The binder covered a strongly basic surface of the ribonuclease P protein component from Planctomycetia, where an exposed helix and neighbouring strands were ringed by arginines and lysines. It was a 94-residue minibinder that met this surface mainly through its first helix and its acidic third helix. All structures and changes in binding described here were computed, and none was measured.

Target sequence: MNSGQHQKFSSACRIRDPRDFSRAYDSGFRAGDGYLLIFASLNGTDQTRVGLSVSRKHGGAVQRNRRKRLLREAARRCRPLLPPGLDLVLIPRQREDFTLGDFCRSLPDLARRLARRMSRPANRDGKSPSDS

Starting binder, the first working design: DDELDEEMTKFLLKLFKAFYKYLQEVNGDGPDFNDEFYREFAEQVLKELKKNRKKLRKKYAKAKKSGSSDDLEDFQDDFLDLLFEAYDEVKKRR

Predicted structure:
Amino acid sequence: MNSGQHQKFSSACRIRDPRDFSRAYDSGFRAGDGYLLIFASLNGTDQTRVGLSVSRKHGGAVQRNRRKRLLREAARRCRPLLPPGLDLVLIPRQREDFTLGDFCRSLPDLARRLARRMSRPANRDGKSPSDS
Amino acid sequence: DDELDEEMTKFLLKLFKAFYKYLQEVNGDGPDFNDEFYREFAEQVLKELKKNRKKLRKKYAKAKKSGSSDDLEDFQDDFLDLLFEAYDEVKKRR
Repeated sequence: MNSGQHQKFSSACRIRDPRDFSRAYDSGFRAGDGYLLIFASLNGTDQTRVGLSVSRKHGGAVQRNRRKRLLREAARRCRPLLPPGLDLVLIPRQREDFTLGDFCRSLPDLARRLARRMSRPANRDGKSPSDS
Repeated sequence: DDELDEEMTKFLLKLFKAFYKYLQEVNGDGPDFNDEFYREFAEQVLKELKKNRKKLRKKYAKAKKSGSSDDLEDFQDDFLDLLFEAYDEVKKRR
């Protein structure tokens, strides 16, 4: 009997603590496009974790479950492309015509933008050597 | 007697503030996000929260007990629904 198949995207890659969602919301670091809004925070590890916040407003539970499924799949596929050490809270924009491909393009682009902004010397040091 | 848990209230406040900043960014030519709008929106959110307080507390307690990402997201999604509903209601008056 094969009981060793333990392939999971599971809890190690997902935000599980309300305080970690709160940190992302309160961080001041957010980015968005026509499909996706992301709040980000540094998590003190080398692993990036994902949490979802998805409304039932458009299409009820069926559409919400579809959006959540597509976002989780996009996160799974994009994981090697995501900067390390981030907690990312994903909020899909309110639209009806989205695909897995749309989320797979948006997620890494936005995450990389956020990582660059979060590591800029001005944000770290509080001063700029070339400031005028 | 049954007030929202202090811990839950702190979480919801952070999500509320994040949602308001989101609205300001995506609605560049939407409603004027002045002090009056903020007050009306906050009042409407409190109204919806009052109606759903028991259900939200129950889901939050479940998420804390389980430590499950699914339970936490389910709780959060309910509040996000209230935020969108409150926004639509206040926007409709304008």

## Mutant 1: Glu85→Asp

With Glu85→Asp, the modelled complex seemed about as tightly bound as before. Both acids, late in the binder's third helix, formed a salt bridge with the target's Lys57, so the extra reach of glutamate appeared unnecessary. The working design kept Glu85.

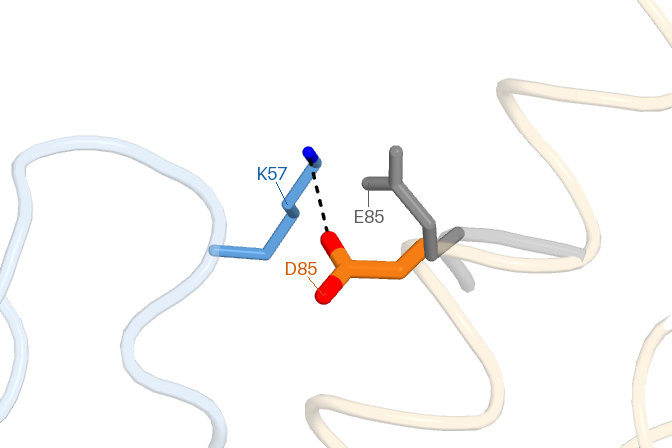
Glu85→Asp beside the target's Lys57, with the old side chain in gray, the new one in orange and target residues in blue. The close-ups each come from a single predicted structure, whose polar contacts are dashed; the text counts only contacts that most of the models share.

## Mutant 2: Ser69→Gly

Under Ser69→Gly, the interface was predicted to become neither stronger nor weaker. At the start of the third helix, serine had rested against the target's Arg14 and hydrogen-bonded to the backbone of Ile15. Glycine only grazed that loop, while the binder's Asp74 gained a possibly compensating salt bridge to the target's Arg56. Ser69 stayed.

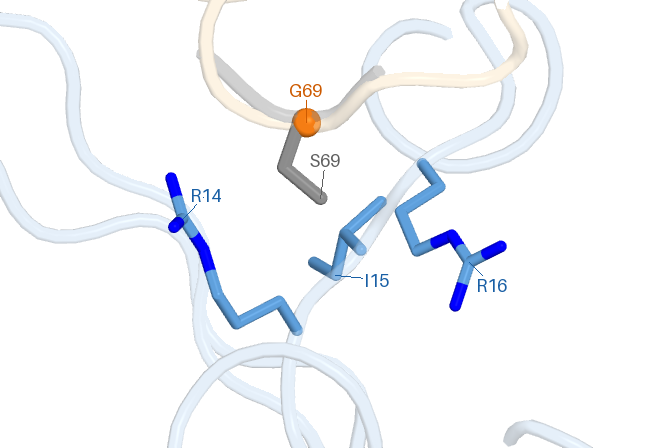
Ser69→Gly with the target's Arg14, Ile15 and Arg16.

## Mutant 3: Lys14→Leu

When Lys14→Leu was introduced into the working design, predicted binding held steady. Leucine preserved the first helix's contact with the target's Ser22 and Asp26 but gave up the salt bridge to Asp26. That charge pair seemed dispensable, although contacts also shifted along the third helix. The mutation was set aside.

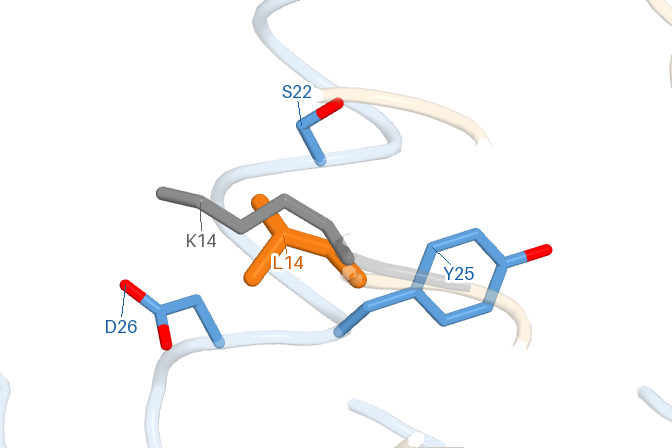
Lys14→Leu with the target's Ser22, Tyr25 and Asp26.

## Mutant 4: Ala18→Arg

With Ala18→Arg, the computed complex seemed far more loosely bound. The small first-helix alanine had nestled against the target's Tyr25 and Phe39. The mutant could not be placed reliably, so its contacts were unknown, but a long, charged side chain probably did not fit against those aromatic rings. Ala18 was retained.

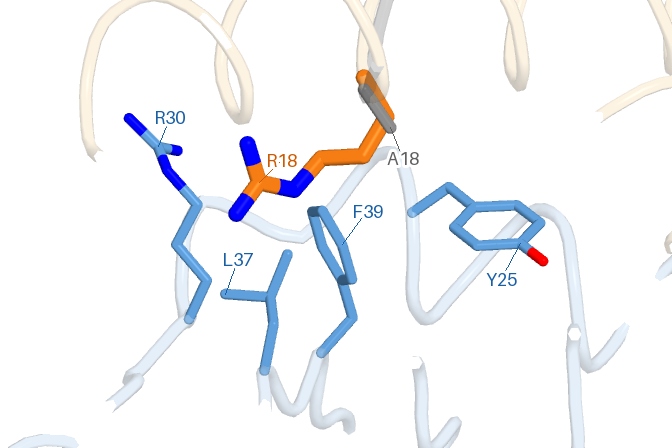
Ala18→Arg laid onto the earlier design's pose, with the target's Tyr25, Arg30, Leu37 and Phe39.

## Mutant 5: Glu73→Gln

Under Glu73→Gln, the interface was predicted to become much weaker. This third-helix glutamate had formed salt bridges with the target's Arg14, Lys68 and Arg72. Glutamine still touched the target's Leu52 and hydrogen-bonded to its backbone, but the salt bridges vanished. Since the side chains are nearly the same shape, the missing charge was the likely cause. Glu73 stayed.

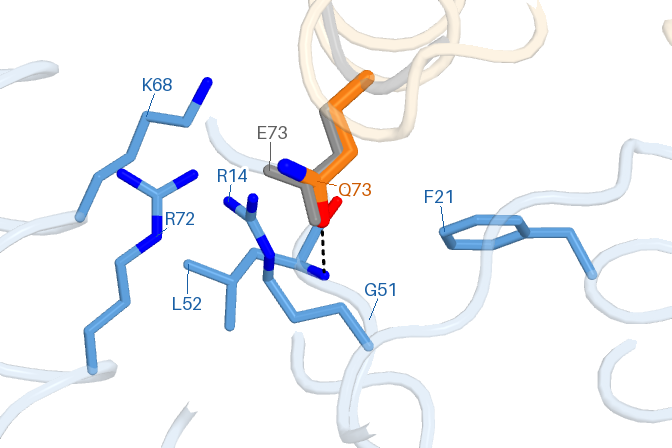
Glu73→Gln with the target's Arg14, Leu52, Lys68 and Arg72.

## Mutant 6: Asp78→Glu

When Asp78→Glu was introduced, computed binding was essentially unchanged. Either acid reached from the third helix to form a salt bridge with the target's Arg56, whose flexible side chain presumably accommodated the added length. The working design kept Asp78.

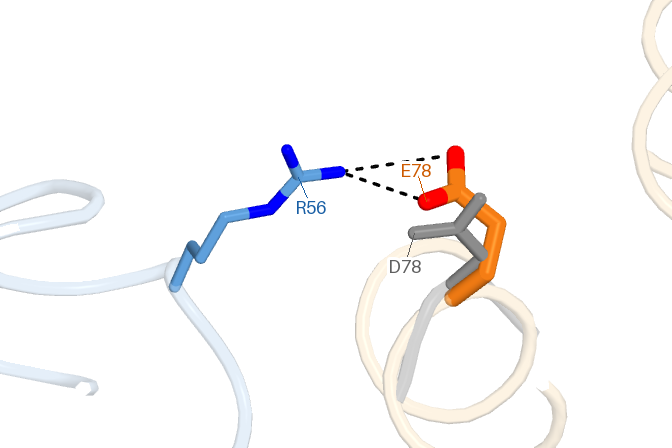
Asp78→Glu beside the target's Arg56.

## Mutant 7: Phe84→Tyr

With Phe84→Tyr, the modelled complex seemed just as tightly bound. Both rings, late in the third helix, lay against the target's Ser55, Lys57 and Gln94. The added hydroxyl found no hydrogen-bond partner on the target, which may explain why it brought no gain. Phe84 remained.

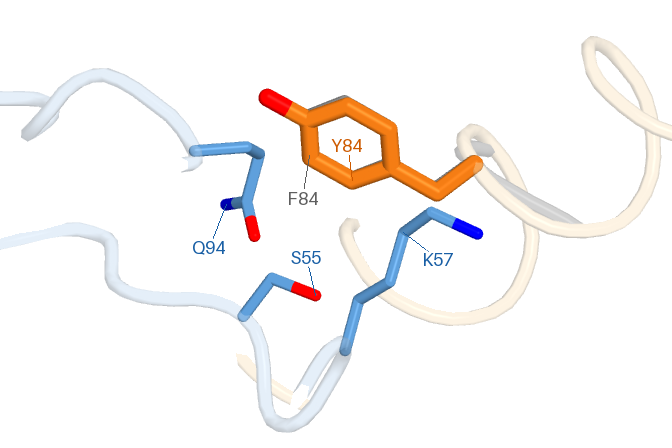
Phe84→Tyr with the target's Ser55, Lys57 and Gln94.

## Mutant 8: Tyr22→Gln

Under Tyr22→Gln, the interface was expected to become weaker. The first-helix tyrosine had leaned on the target's Leu37 and Arg93 and hydrogen-bonded to the arginine. Glutamine kept only the Leu37 contact, suggesting that a polar tip could not replace the ring's reach and broad surface. The mutation was dropped.

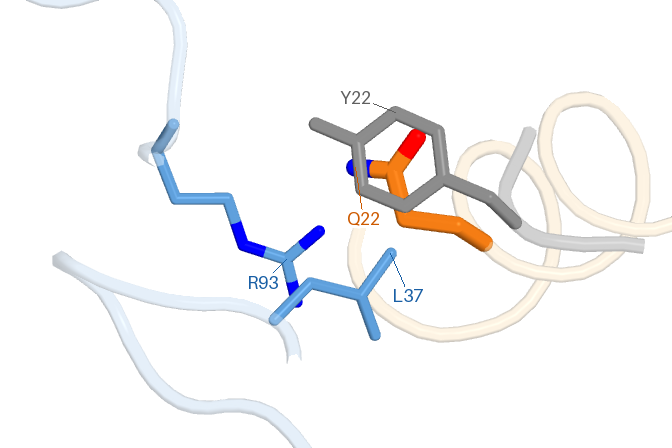
Tyr22→Gln with the target's Leu37 and Arg93.

## Mutant 9: Asp88→Ala

When Asp88→Ala was introduced, predicted binding stayed level. Near the end of the third helix, aspartate had paired with the target's Lys57, whereas alanine made no lasting contact. The binder's Glu85 also paired with that lysine, so the lost salt bridge may have been redundant. Asp88 stayed.

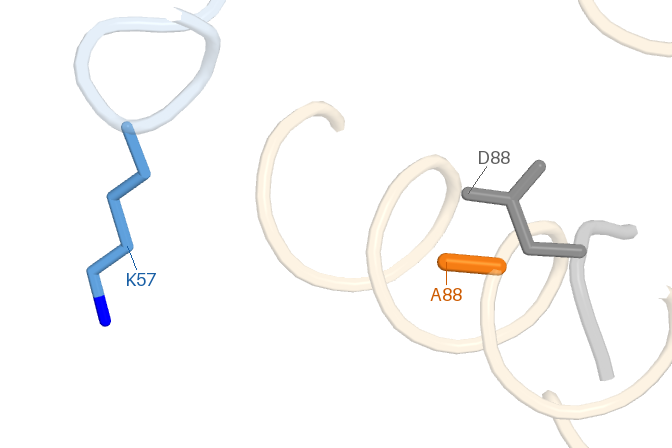
Asp88→Ala beside the target's Lys57.

## Mutant 10: Asp77→Tyr

With Asp77→Tyr, the complex was predicted to be far more loosely bound. From the middle of the third helix, aspartate had hydrogen-bonded to the backbone of the target's Val54 and formed salt bridges with Arg64 and Lys68. No trustworthy arrangement emerged for the mutant. Lost charge and added bulk were both plausible causes, and this mutation could not separate them. Asp77 was retained.

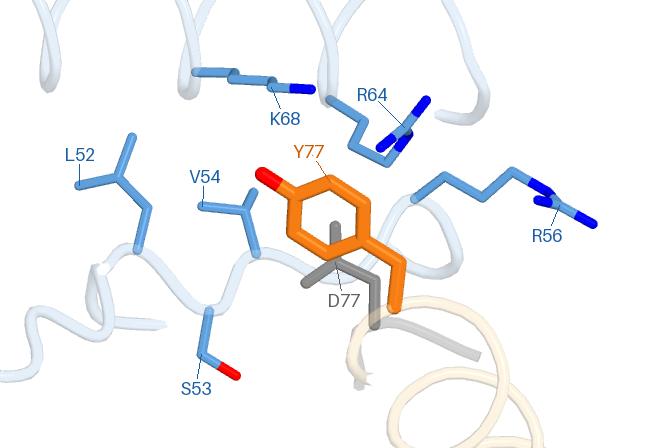
Asp77→Tyr laid onto the earlier design's pose, with the target's Val54, Arg64, Lys68 and nearby residues.

## Mutant 11: Lys21→Ala

Under Lys21→Ala, the interface was predicted to become stronger. The first-helix lysine had pressed against the target's Arg30, putting positive charges close together. Alanine only brushed the arginine, and the binder's Glu25 kept its salt bridge to it, though with less close packing. Relief of repulsion was the likely benefit. Ala21 was carried into the working design.

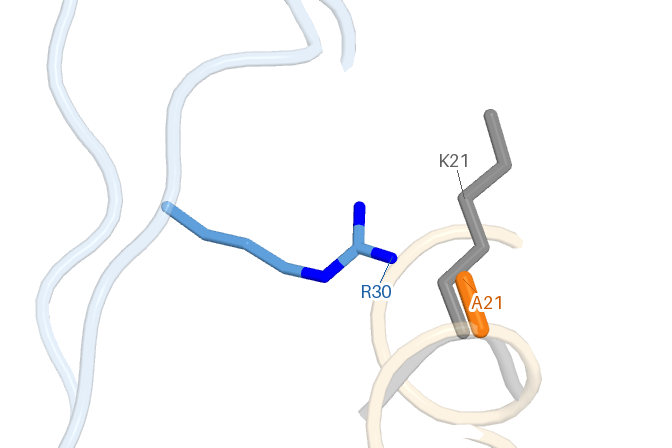
Lys21→Ala beside the target's Arg30.

## Mutant 12: Leu15→Ser

When Leu15→Ser was introduced into the new working design, predicted binding improved. Serine, like leucine, lay against the target's Tyr25 from the first helix. Elsewhere, the binder's Glu7 and Leu72 gained contact with the target's Arg19 and Ile15, respectively. However, the binder's Lys14 lost its salt bridge and its Lys64 approached the like-charged Arg19, so the contacts did not clearly explain the gain. Ser15 joined Ala21 in the working design.

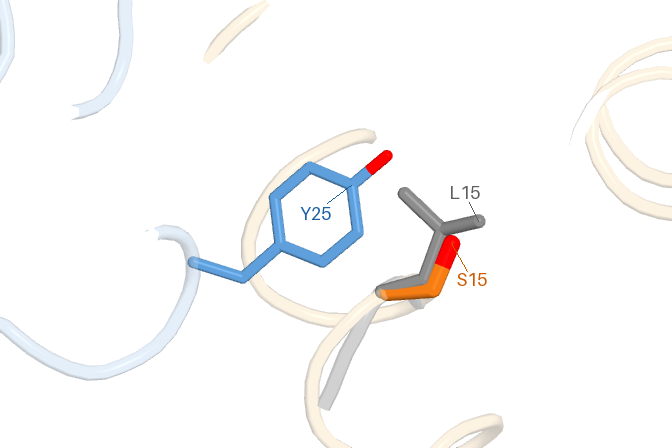
Leu15→Ser beside the target's Tyr25.

## Mutant 13: Asp81→Asn

With Asp81→Asn, the modelled complex seemed more loosely bound. The third-helix aspartate had hydrogen-bonded to the target's Ser55 and held Arg56 through both a backbone hydrogen bond and a salt bridge. Asparagine kept the Ser55 bond and found the backbone of Lys57, but let go of Arg56. Neutral hydrogen bonding apparently could not replace the charge pair. Asp81 stayed.

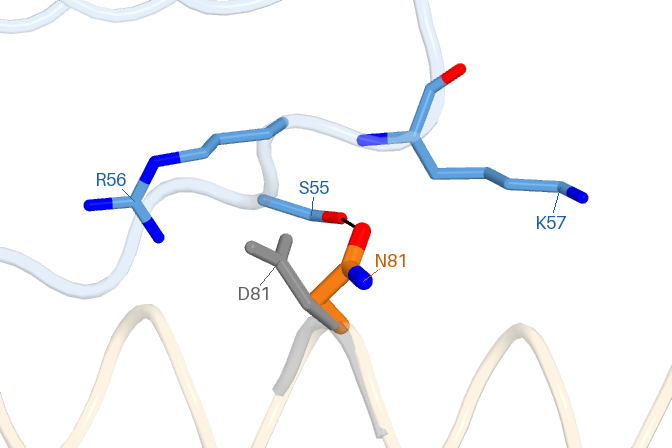
Asp81→Asn with the target's Ser55, Arg56 and Lys57.

## Mutant 14: Gln76→Phe

Under Gln76→Phe, the computed interface became much weaker. This third-helix glutamine had fitted against the target's Phe21, Tyr25 and Ser53, hydrogen-bonding to the tyrosine and serine. Phenylalanine still touched the rings, but only a backbone hydrogen bond to Ser53 remained, and the binder's Phe11 lost contact with the target's Phe21. The site seemed to need a polar group despite its aromatic walls. Gln76 was retained.

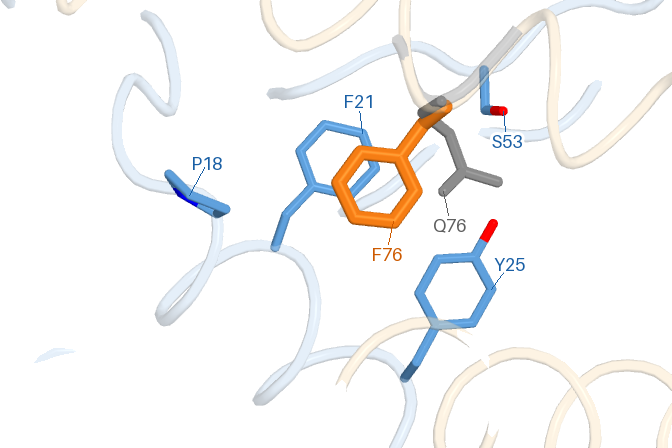
Gln76→Phe with the target's Pro18, Phe21, Tyr25 and Ser53.

## Mutant 15: Phe11→Val

When Phe11→Val was introduced, predicted binding declined. The first-helix ring had covered the target's Pro18, Phe21 and Ser22, while valine reached only Ser22. The binder's Gln76 also lost its hold on the target's Ser53 and its packing against Tyr25, suggesting that the ring helped seat that neighbouring part of the interface. Phe11 stayed.

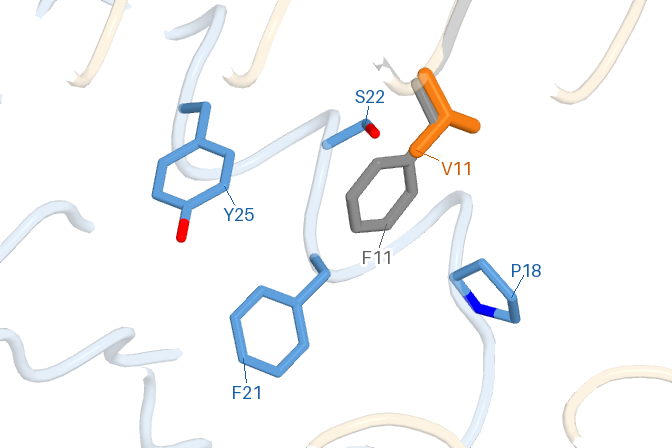
Phe11→Val with the target's Pro18, Phe21, Ser22 and Tyr25.

## Mutant 16: Lys17→Arg

With Lys17→Arg, the modelled complex seemed about as tightly bound as the working design. Neither side chain made persistent contact with the target from this first-helix position, and the charge was conserved, so there was probably little to gain or lose. Lys17 remained.

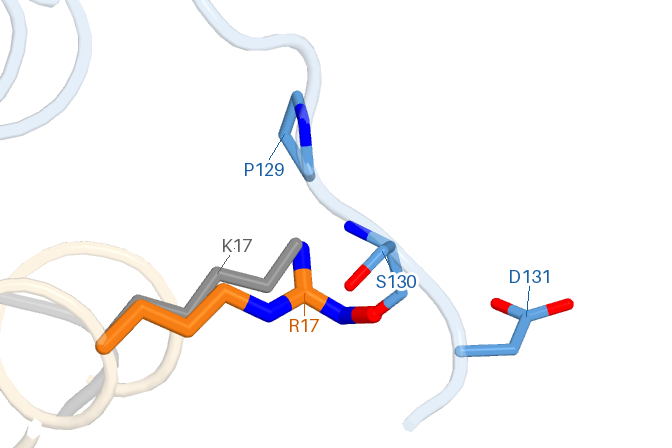
Lys17→Arg with the target's Pro129, Ser130 and Asp131.

## The final design and what the target favored

The best design carried Lys21→Ala and Leu15→Ser, and was predicted to bind far better than the starting binder.

Final sequence: DDELDEEMTKFLLKSFKAFYAYLQEVNGDGPDFNDEFYREFAEQVLKELKKNRKKLRKKYAKAKKSGSSDDLEDFQDDFLDLLFEAYDEVKKRR

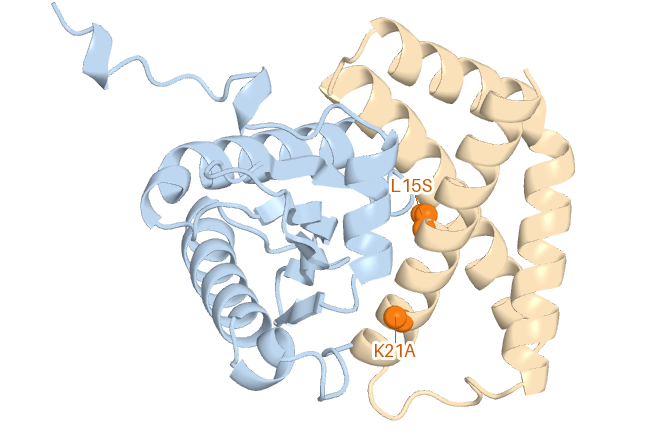
The whole final complex, with the target in pale blue, the binder in pale orange and the side chains of Ser15 and Ala21 as orange spheres.

The predictions favored acids at the centre of the binder's third helix: Glu73 facing the target's Arg14, Lys68 and Arg72, Asp77 facing Arg64 and Lys68, and Asp81 facing Arg56. Each combined charge pairing with a hydrogen bond to the target's backbone. Alongside them, position 76 favored a hydrogen-bonding glutamine over an aromatic ring. More peripheral positions were forgiving, with either acid serving at 78 and 85, either tested ring at 84, and alanine tolerated at 88.

On the binder's first helix, the predictions favored a large ring at 11 against the target's Pro18 and Phe21, a small side chain at 18 against Tyr25 and Phe39, and tyrosine at 22 against Leu37 and Arg93. Serine was preferred to leucine at 15, for unclear reasons. The changes to avoid, by these predictions, were neutralizing the central acids, putting bulky replacements at 18, 76 or 77, removing the rings at 11 and 22, and placing a positive charge at binder position 21 beside the target's Arg30.